# Side-chain swaps in a minibinder against diguanylate cyclase

A histidine, the only one in this binding site, sits on a target helix beside the tip of the binder's tail. The target is diguanylate cyclase, the enzyme that makes the bacterial messenger cyclic di-GMP. All structures and binding changes described here are computational predictions, not experimental observations.

Target sequence, possibly a single domain: MADLDFFKQINDTHGHFIGDKVLIHFSQTVKSLLSESDLFGRVGGEEFAILLPNTDLEDAFQLADSIRQAISNTVLELEGKAVSYTVSLGVEASEPEDQVIDELFKRADLKLYGAKDNGRDRVEK

Starting binder: MSKEEKIKSLRRFLKIFLKNLGKAEEEGDEEEVEDSKNFIEALEEMIEKLEGSDKGFTIIYIRLSRIKIR

Structure prediction before any mutation:
């Protein structure tokens, strides 16, 4: 049994098959919890963003927690192995600045880092 | 944050993805071009819907972590 913290480590150790299947499951799980007006996109290797129109911070937090729970409650059977994983989520509203997108990503990344420090499998806002 | 400020923020986000699309086209990465175009179209639609609404938007950032194999 291996307990890997990052997708790069799992792909290096177990090949791309398990990592790809986890990404597929993650994407399907997230999309199943979103409405058609919500946007879901990959912003980095292991990083994703959901843009929620007409959604306040509290409703977004509840959705993020639903995503966290759905993923935490799932065990995938892949090639005779039981695979589970967790996610760390940060919830943030946009702010009016010239560099607002970059600063918004940085603030959300700090909240993700805080979730990992507090035991992972958490939502920070 | 006012509706106008939120829309302005989304339009800056759109500019980032338009720049990424241009880079993907220059590099000939057809899969990334298709993905970028789909996301940009969805984002433009989102902006249009917000212009007809009093609510803004919120972002959830997600990083995959701790993968356990048994």
């Amino acid at each position: 049994m291996a307990d890997l913290d990052f997708f790069k480590q799992i792909n290096d150790t177990h090949g791309h098959f398990i990592g790809d299947k986890v990404l597929i499951h993650f994407s399907q799980t997230v999309k199943s919890l979103l409405s058609e007006s919500d946007l879901f996109g990959r912003v980095g290797g292991e990083e994703f963003a959901i843009l929620l129109p007409n959604t306040d911070l509290e409703d977004a937090f509840q959705l993020a927690d639903s995503i966290r729970q759905a993923i935490s409650n799932t065990v995938l059977e892949l090639e005779g192995k039981a695979v589970s994983y967790t996610v760390s989520l940060g919830v943030e509203a946009s702010e009016p600045e010239d560099q607002v997108i970059d600063e918004l990503f940085k603030r959300a990344d700090l909240k993700l880092y805080g979730a990992k420090d507090n035991g992972r499998d958490r939502v920070e806002k | 944050m006012s509706k106008e400020e939120k829309i302005k923020s989304l339009r800056r986000f759109l500019k980032i993805f338009l720049k990424n699309l241009g880079k993907a086209e220059e590099e000939g990465d057809e899969e990334e071009v298709e993905d970028s175009k789909n996301f940009i179209e969805a984002l433009e639609e989102m902006i249009e819907k917000l212009e007809g609404s009093d609510k803004g938007f919120t972002i959830i950032y997600i990083r995959l972590s701790r993968i356990k194999i048994r």

The 70-residue binder has two helices followed by a long strand, positions 57 to 70, whose backbone hydrogen-bonds to target strands on both sides. Every swap is made in the binder, and each variant is built from and compared with the running best, initially the starting design.

## F17→M, F57→Y and Y61→R

In the first helix, F17 has no steady partner. On the strand, F57 touches target L51 and S94, and Y61 lies against target F105, A108 and L112. Predicted affinity comes out about flat, and the starting design stays. The variant cannot be placed reliably on the target, so the tie has no structural explanation.

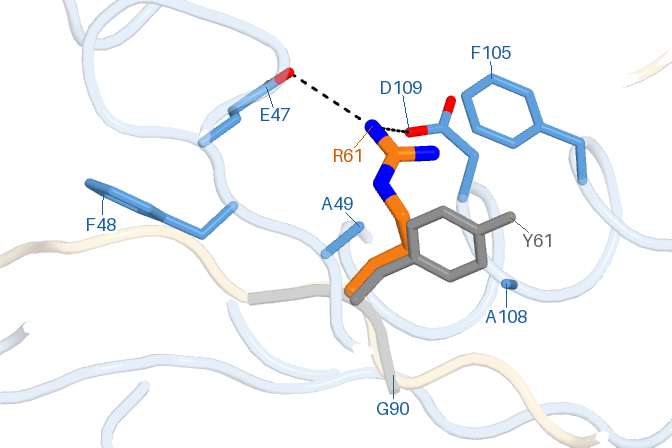
Y61→R near target E47, F105 and D109, with the old side chain gray, the new one orange and target residues blue. Each close-up shows one of several predicted models, with close polar atoms joined by dashes; a bond that most other predictions lack is treated as absent in the text.

## F13→I, L43→K and F57→Y

On the helices, F13 touches target L51, I101 and F105, and L43 meets target L39. F57 rests on target L51 and S94. The computed outcome for target engagement is essentially no change, and nothing is kept. I13 retains only target I101 and K43 loses contact, while Y57 gains backbone hydrogen bonds to target S94. Gains and losses may cancel.

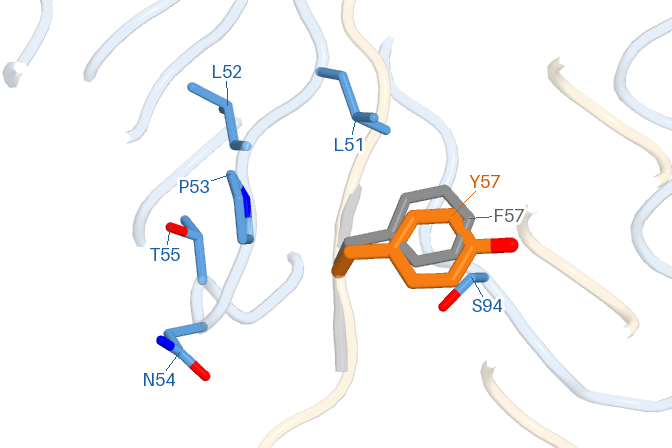
F57→Y beside target L51, P53 and S94.

## I16→V, L43→V and Y61→L

Three side chains shrink: I16, against target I101; L43, against target L39; and Y61, against target F105, A108 and L112. The variant is predicted to bind about as well and is set aside. V16 loses its contact, V43 keeps its own, and L61 still reaches target F105 and A108, suggesting some tolerance for smaller hydrophobic groups.

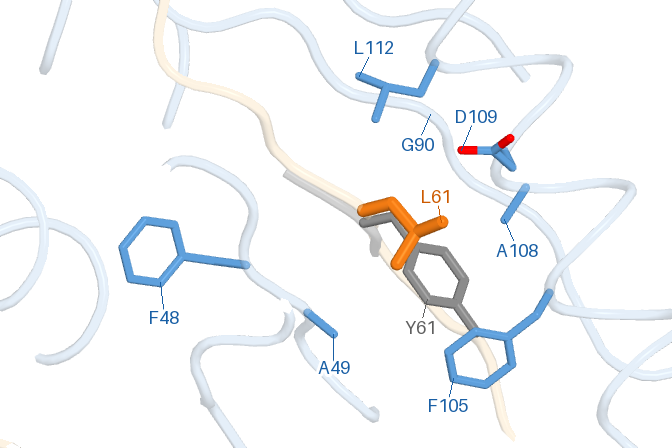
Y61→L among target A49, F105, A108 and D109.

## G52→I, G56→D and R66→G

G52, late in the second helix, has no steady contact. The backbones of loop residue G56 and strand residue R66 bond to target N54 and T86, respectively, and R66 lies close to target R120. The modelled grip is tighter than before, making this variant the running best.

I52 finds no partner, D56 preserves the backbone bond, and G66 only grazes the target. Removing a positive charge near target R120 plausibly relieves repulsion, although no swap is tested alone.

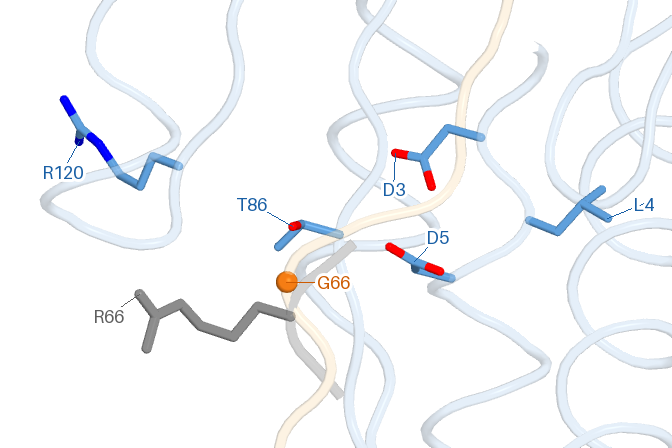
R66→G near target D5, T86 and R120.

## E32→L, N38→K and F57→Y

E32 and N38, in the second helix, make no lasting contact, while F57 touches target L51. Together the swaps are predicted to be affinity-neutral, and they are dropped. L32 brushes target R42, K38 stays unengaged, and Y57 again forms backbone bonds to target S94. Extra hydrogen bonds need not bring a net gain.

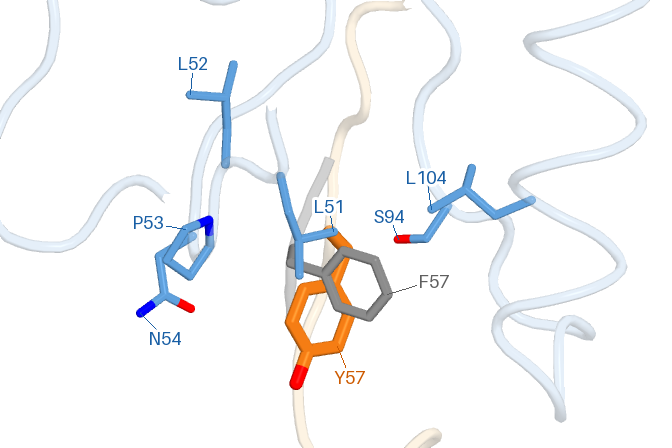
F57→Y with target L51, P53 and S94.

## F57→Y and Y61→R

In the running best, F57 leans on target L51, and Y61 on target L104 and F105. The prediction is that this pair leaves binding about as tight, so neither is kept. R61 forms salt bridges with target E47 and D109, but binder R63 loses its bridge to D109. The arginines may simply compete for the same acidic partner.

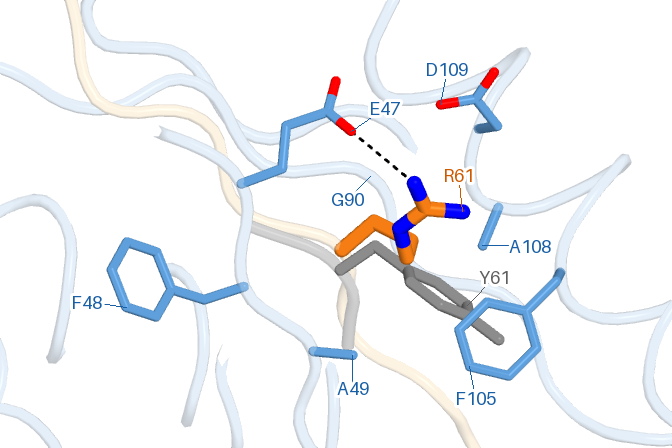
Y61→R beside target E47, F105 and D109.

## T58→A, L64→Y and K68→L

On the strand, T58 touches target A60 and hydrogen-bonds to the backbone of target T55. L64 sits among target F6, F7, F26, F48 and V87, while K68 pairs its backbone with target S84. Predicted affinity goes up, and all three swaps enter the running best.

A58 fits against target L52, T55 and A93, and L68 keeps the backbone pairing. Y64 retains the phenylalanines and adds target Y85, though a backbone bond to target E46 disappears. A ring may suit this aromatic pocket, but the snug alanine could also contribute.

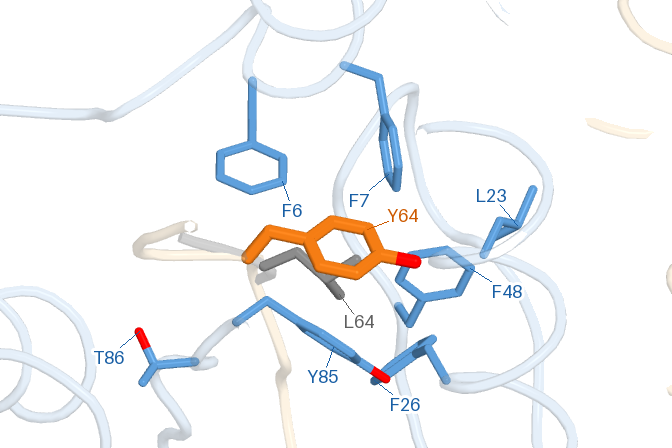
L64→Y among target F6, F7, F26, F48 and Y85.

## F57→T, R63→F and G66→F

F57 contacts target L51 and S94, R63 forms a salt bridge with target E47, and G66 now bonds to the backbone of target T86. The computed outcome is a large loss of engagement, and the variant is discarded. No trustworthy bound arrangement emerges. Phenylalanine cannot replace the salt bridge, but lost bulk at 57 or added bulk at 66 could matter as much.

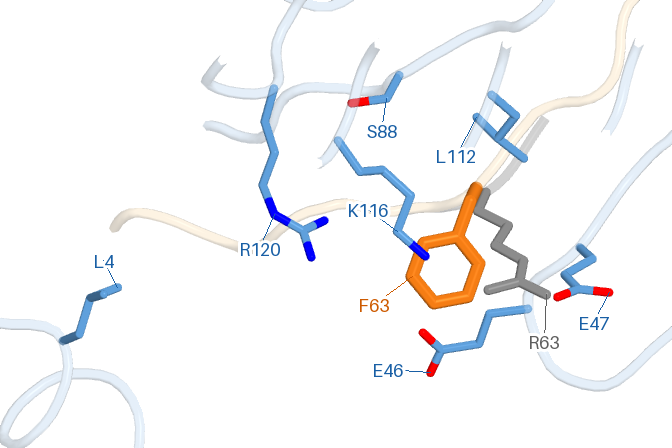
R63→F near target E47, S88 and L112.

## M1→F, D35→E and L68→V

The terminal M1 touches target S94 and Q99, helical D35 has no steady partner, and L68 pairs with the backbone of target S84. This variant is expected to bind worse and is not kept. F1 moves to target D98, V100 and I101, while contacts at the other swapped positions are unchanged. These contacts do not clearly explain the decline.

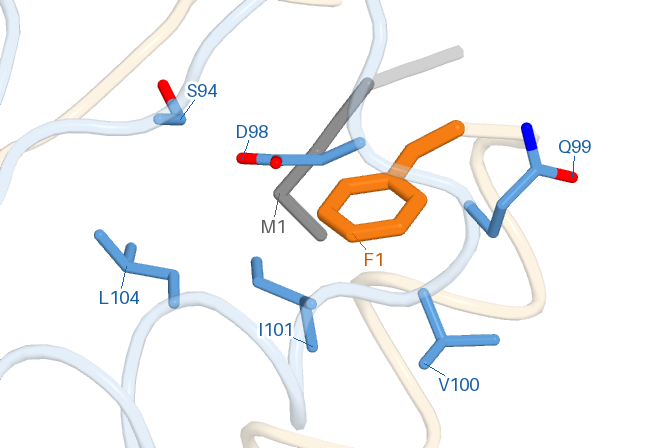
M1→F near target S94, D98, V100 and I101.

## E25→I and F57→Y

E25, in the first helix, makes no steady contact. F57 touches target L51 and S94 and already has backbone bonds to the latter. The predicted grip is far tighter than before, and this variant becomes the running best.

I25 remains off the interface, and Y57 keeps target S94 but loses L51. Elsewhere, binder M1 gains a backbone bond to target S94, and binder F39 reaches target L51. These modest changes do not explain so large a gain. Since F57→Y previously appears only in ties, I25 or the altered background may matter.

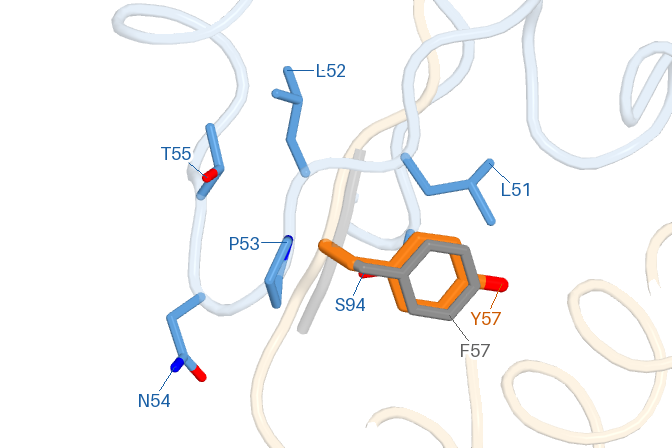
F57→Y alongside target L51, N54 and S94.

## F17→M, N20→S and S65→P

In the first helix, F17 now covers target G41, R42 and V43, and N20 bonds to the backbone of target R42. On the strand, S65 hydrogen-bonds to target T86 and V87. The combination is modelled as affinity-reducing and is dropped.

S20 preserves its bond, but M17 only skims the surface and P65 loses the serine's hydrogen bonds. Proline has neither a hydroxyl nor a backbone NH, which likely makes it a poor fit here.

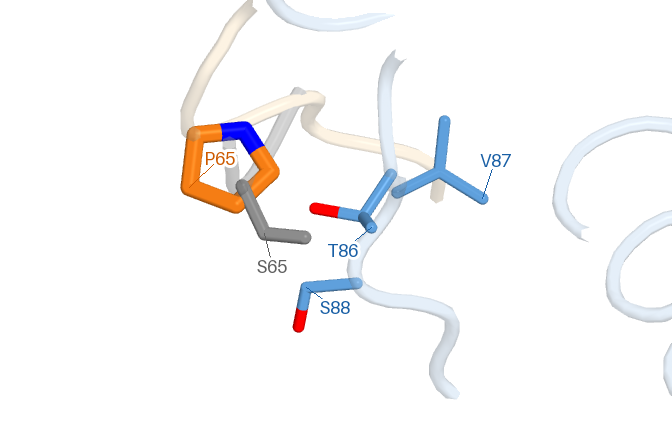
S65→P beside target T86, V87 and S88.

## F17→L, A42→F and I69→M

F17 lies over target G41 to V43, and A42, in the second helix, touches target L39. I69 nestles against the target's histidine, H14, along with I18, K81 and V83. These swaps are expected to leave binding far weaker, and none is kept.

The binder shifts: L17 leaves its patch, F42 reaches target G41, V43 and A49, and M69 loses target I18. The bulky new ring may displace the first helix by taking over surface that F17 occupied.

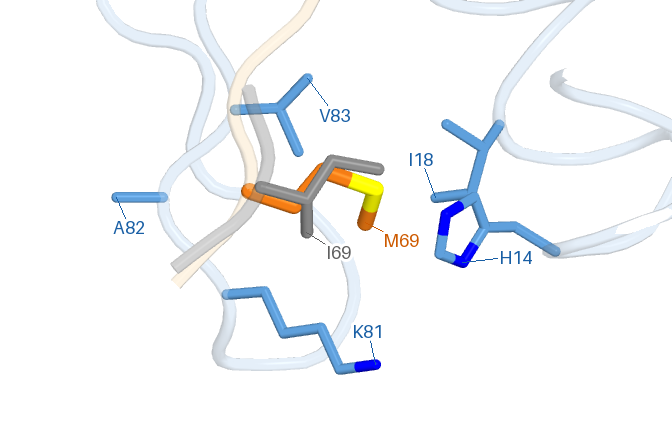
I69→M among target H14, I18, K81 and V83.

## E32→L and I69→P

E32 has no stable contact, whereas I69 fills the patch around target H14 and I18. Predicted affinity falls sharply, so the running best stands. The binder shifts again, with L32 meeting target R42 and V43 and P69 losing steady contact. Proline probably releases the strand's end, though the leucine could also favor the displaced position.

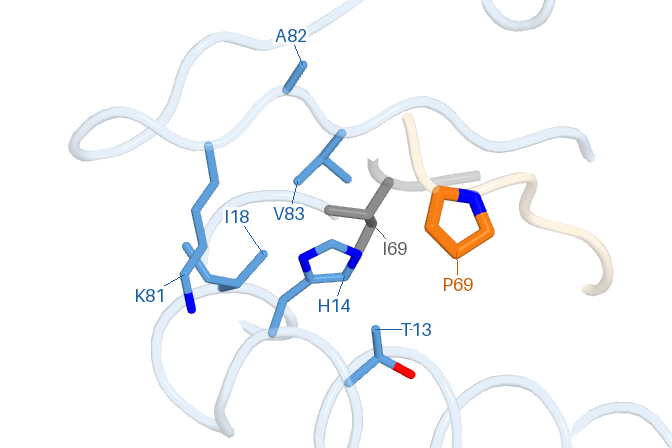
I69→P near target H14, I18 and V83.

## R12→K, F39→M and S65→L

On the helices, R12 bonds to the backbone of target N118 and touches target R120 and V123, while F39 covers target L39, F40, G41 and L51. S65 hydrogen-bonds to target T86 and V87. The modelled outcome is a large loss of engagement, and nothing carries forward.

K12 disengages, M39 keeps only target L39 and F40, and L65 retains backbone pairing without the hydroxyl's bonds. Preserving charge at 12 and hydrophobicity at 39 may not replace the original shapes, and the losses could add up.

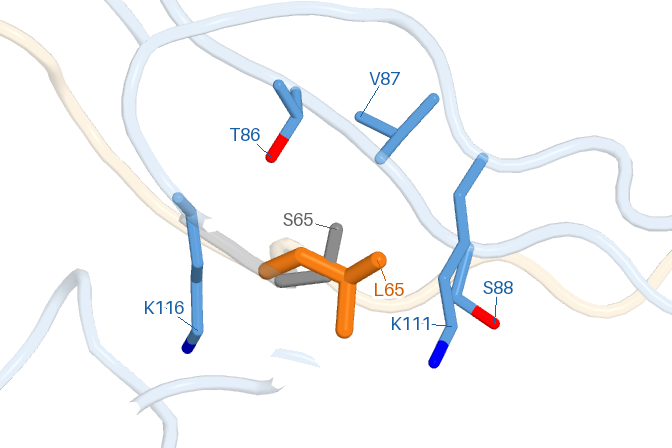
S65→L next to target T86, V87 and S88.

## K55→N, Y61→W and L68→F

Loop residue K55 touches target N54. Y61 by now hydrogen-bonds to target E92 and lies against target Y113 and R122, while L68 pairs with target S84. The variant is predicted to bind worse and is set aside.

N55 and F68 keep the same contacts. W61 retains the hydrogen bond but trades target R122 for A49, G119 and R120. Binder F13 and F39 lose some packing, so the larger ring may crowd the helices.

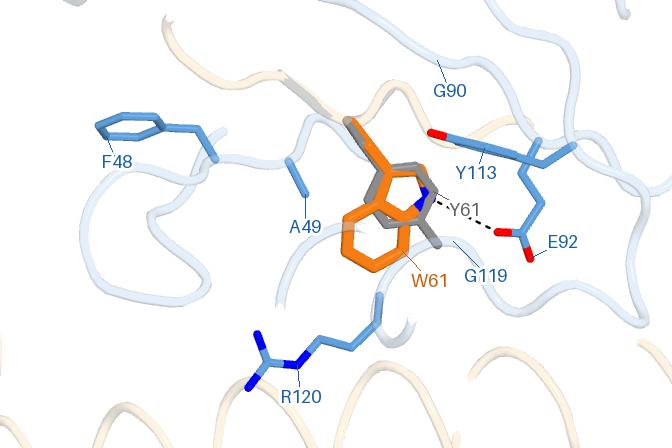
Y61→W among target A49, E92, Y113 and R120.

## K6→T, F13→L and I67→R

In the first helix, K6 touches target S94, and F13 meets target V43, A49, L51 and V123. Strand residue I67 sits among target F6, I10, V83 and Y85. The computed grip is far looser, and the swaps are discarded. With no dependable placement, new contacts are unknown. Putting a charge into the hydrophobic pocket around 67 is a plausible cost, as is losing the ring at 13.

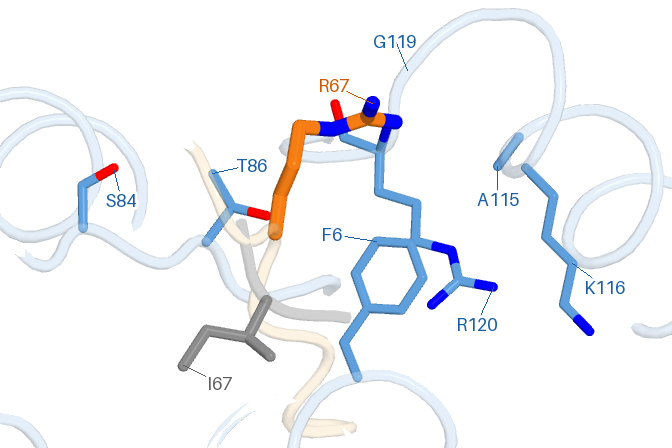
I67→R with target F6, S84 and T86.

## Y61→R and I69→P

Y61 engages target E92, Y113 and R122, and I69 rests on the patch around target H14. The pair is predicted to be strongly affinity-reducing and is not kept. R61 gains a salt bridge to target E92 but loses the ring's packing, while P69 merely brushes target A82. Earlier variants with R61 tie, whereas both with P69 fall steeply, making proline the likelier cause.

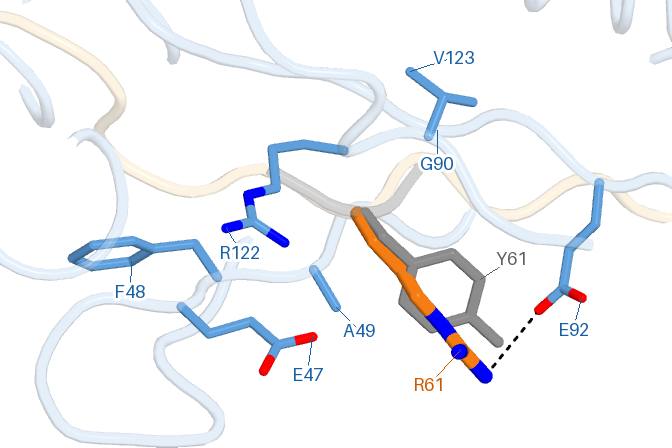
Y61→R near target G90, E92 and R122.

## L18→K and I67→P

L18, in the first helix, has no steady target contact, while I67 lies against target F6, I10, V83 and Y85. These swaps are expected to leave the binder holding far less tightly, and the running best stays. K18 remains unengaged, and P67 only grazes target S84 and Y85. Proline likely vacates the pocket and distorts the strand, though lysine might also unsettle the binder's fold.

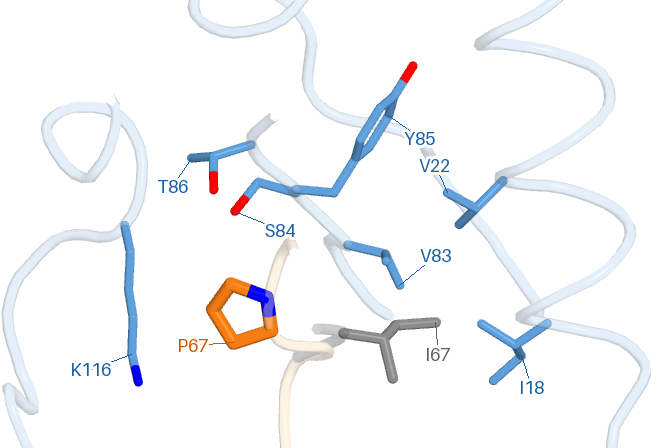
I67→P beside target V83, S84 and Y85.

## F39→L, I60→E and Y64→L

F39 covers target L39 to G41 and L51. I60 is surrounded by target I50, L52, L63, A64 and L89, and Y64 occupies the aromatic pocket. Predicted affinity drops steeply, and the variant is discarded. It has no reliable bound structure. Since earlier designs accommodate leucine at 64, burying a negative charge at 60 is the leading suspect, although that swap is not isolated.

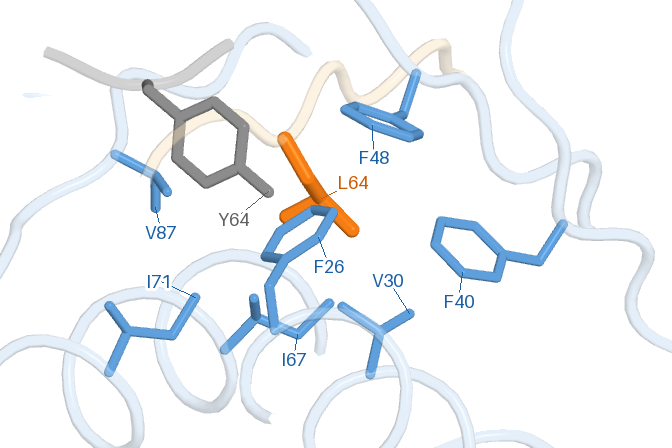
Y64→L near target F26, F48 and V87, with the variant overlaid on the earlier design's pose.

## The overall best design

The best design is the variant that adds E25→I and F57→Y to the earlier G52→I, G56→D, R66→G, T58→A, L64→Y and K68→L. It is predicted to bind far better than the starting design, and its interface is modelled with confidence.

Final sequence: MSKEEKIKSLRRFLKIFLKNLGKAIEEGDEEEVEDSKNFIEALEEMIEKLEISDKDYAIIYIRYSGILIR

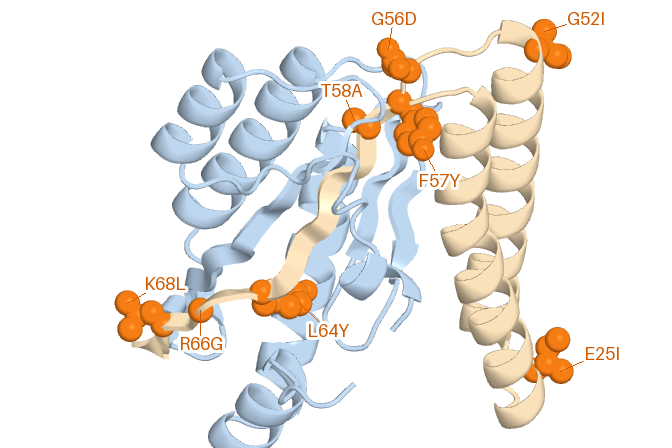
The whole final complex, with the target pale blue, the binder pale orange and side chains that differ from the start as orange spheres.

## What this target wants from a binder

The predictions favor a long, continuously paired strand with hydrophobic side chains filling the target's pockets. Because swaps come in groups, each preference is an inference. Isoleucine suits binder position 60 near target I50 and L52, position 67 near target F6 and Y85, and position 69 against target H14 and I18. Binder I62, never varied, also packs extensively, and tyrosine at 64 suits the target's phenylalanine cluster.

Between these anchors, the favored binder has tyrosine at 61 for target E92, arginine at 63 for target E47, and serine at 65 for target T86 and V87. Positions 58 and 66 are small and uncharged. On the helices, F13, F17 and F39 supply aromatic packing, and R12 reaches the backbone of target N118. Binder I25 and Y57 are worth keeping together, although their predicted benefit remains unexplained.

The predictions disfavor proline at 65, 67 or 69, charge at 60 or 67, loss of the salt bridge at 63, and oversized replacements such as phenylalanine at 42 or tryptophan at 61.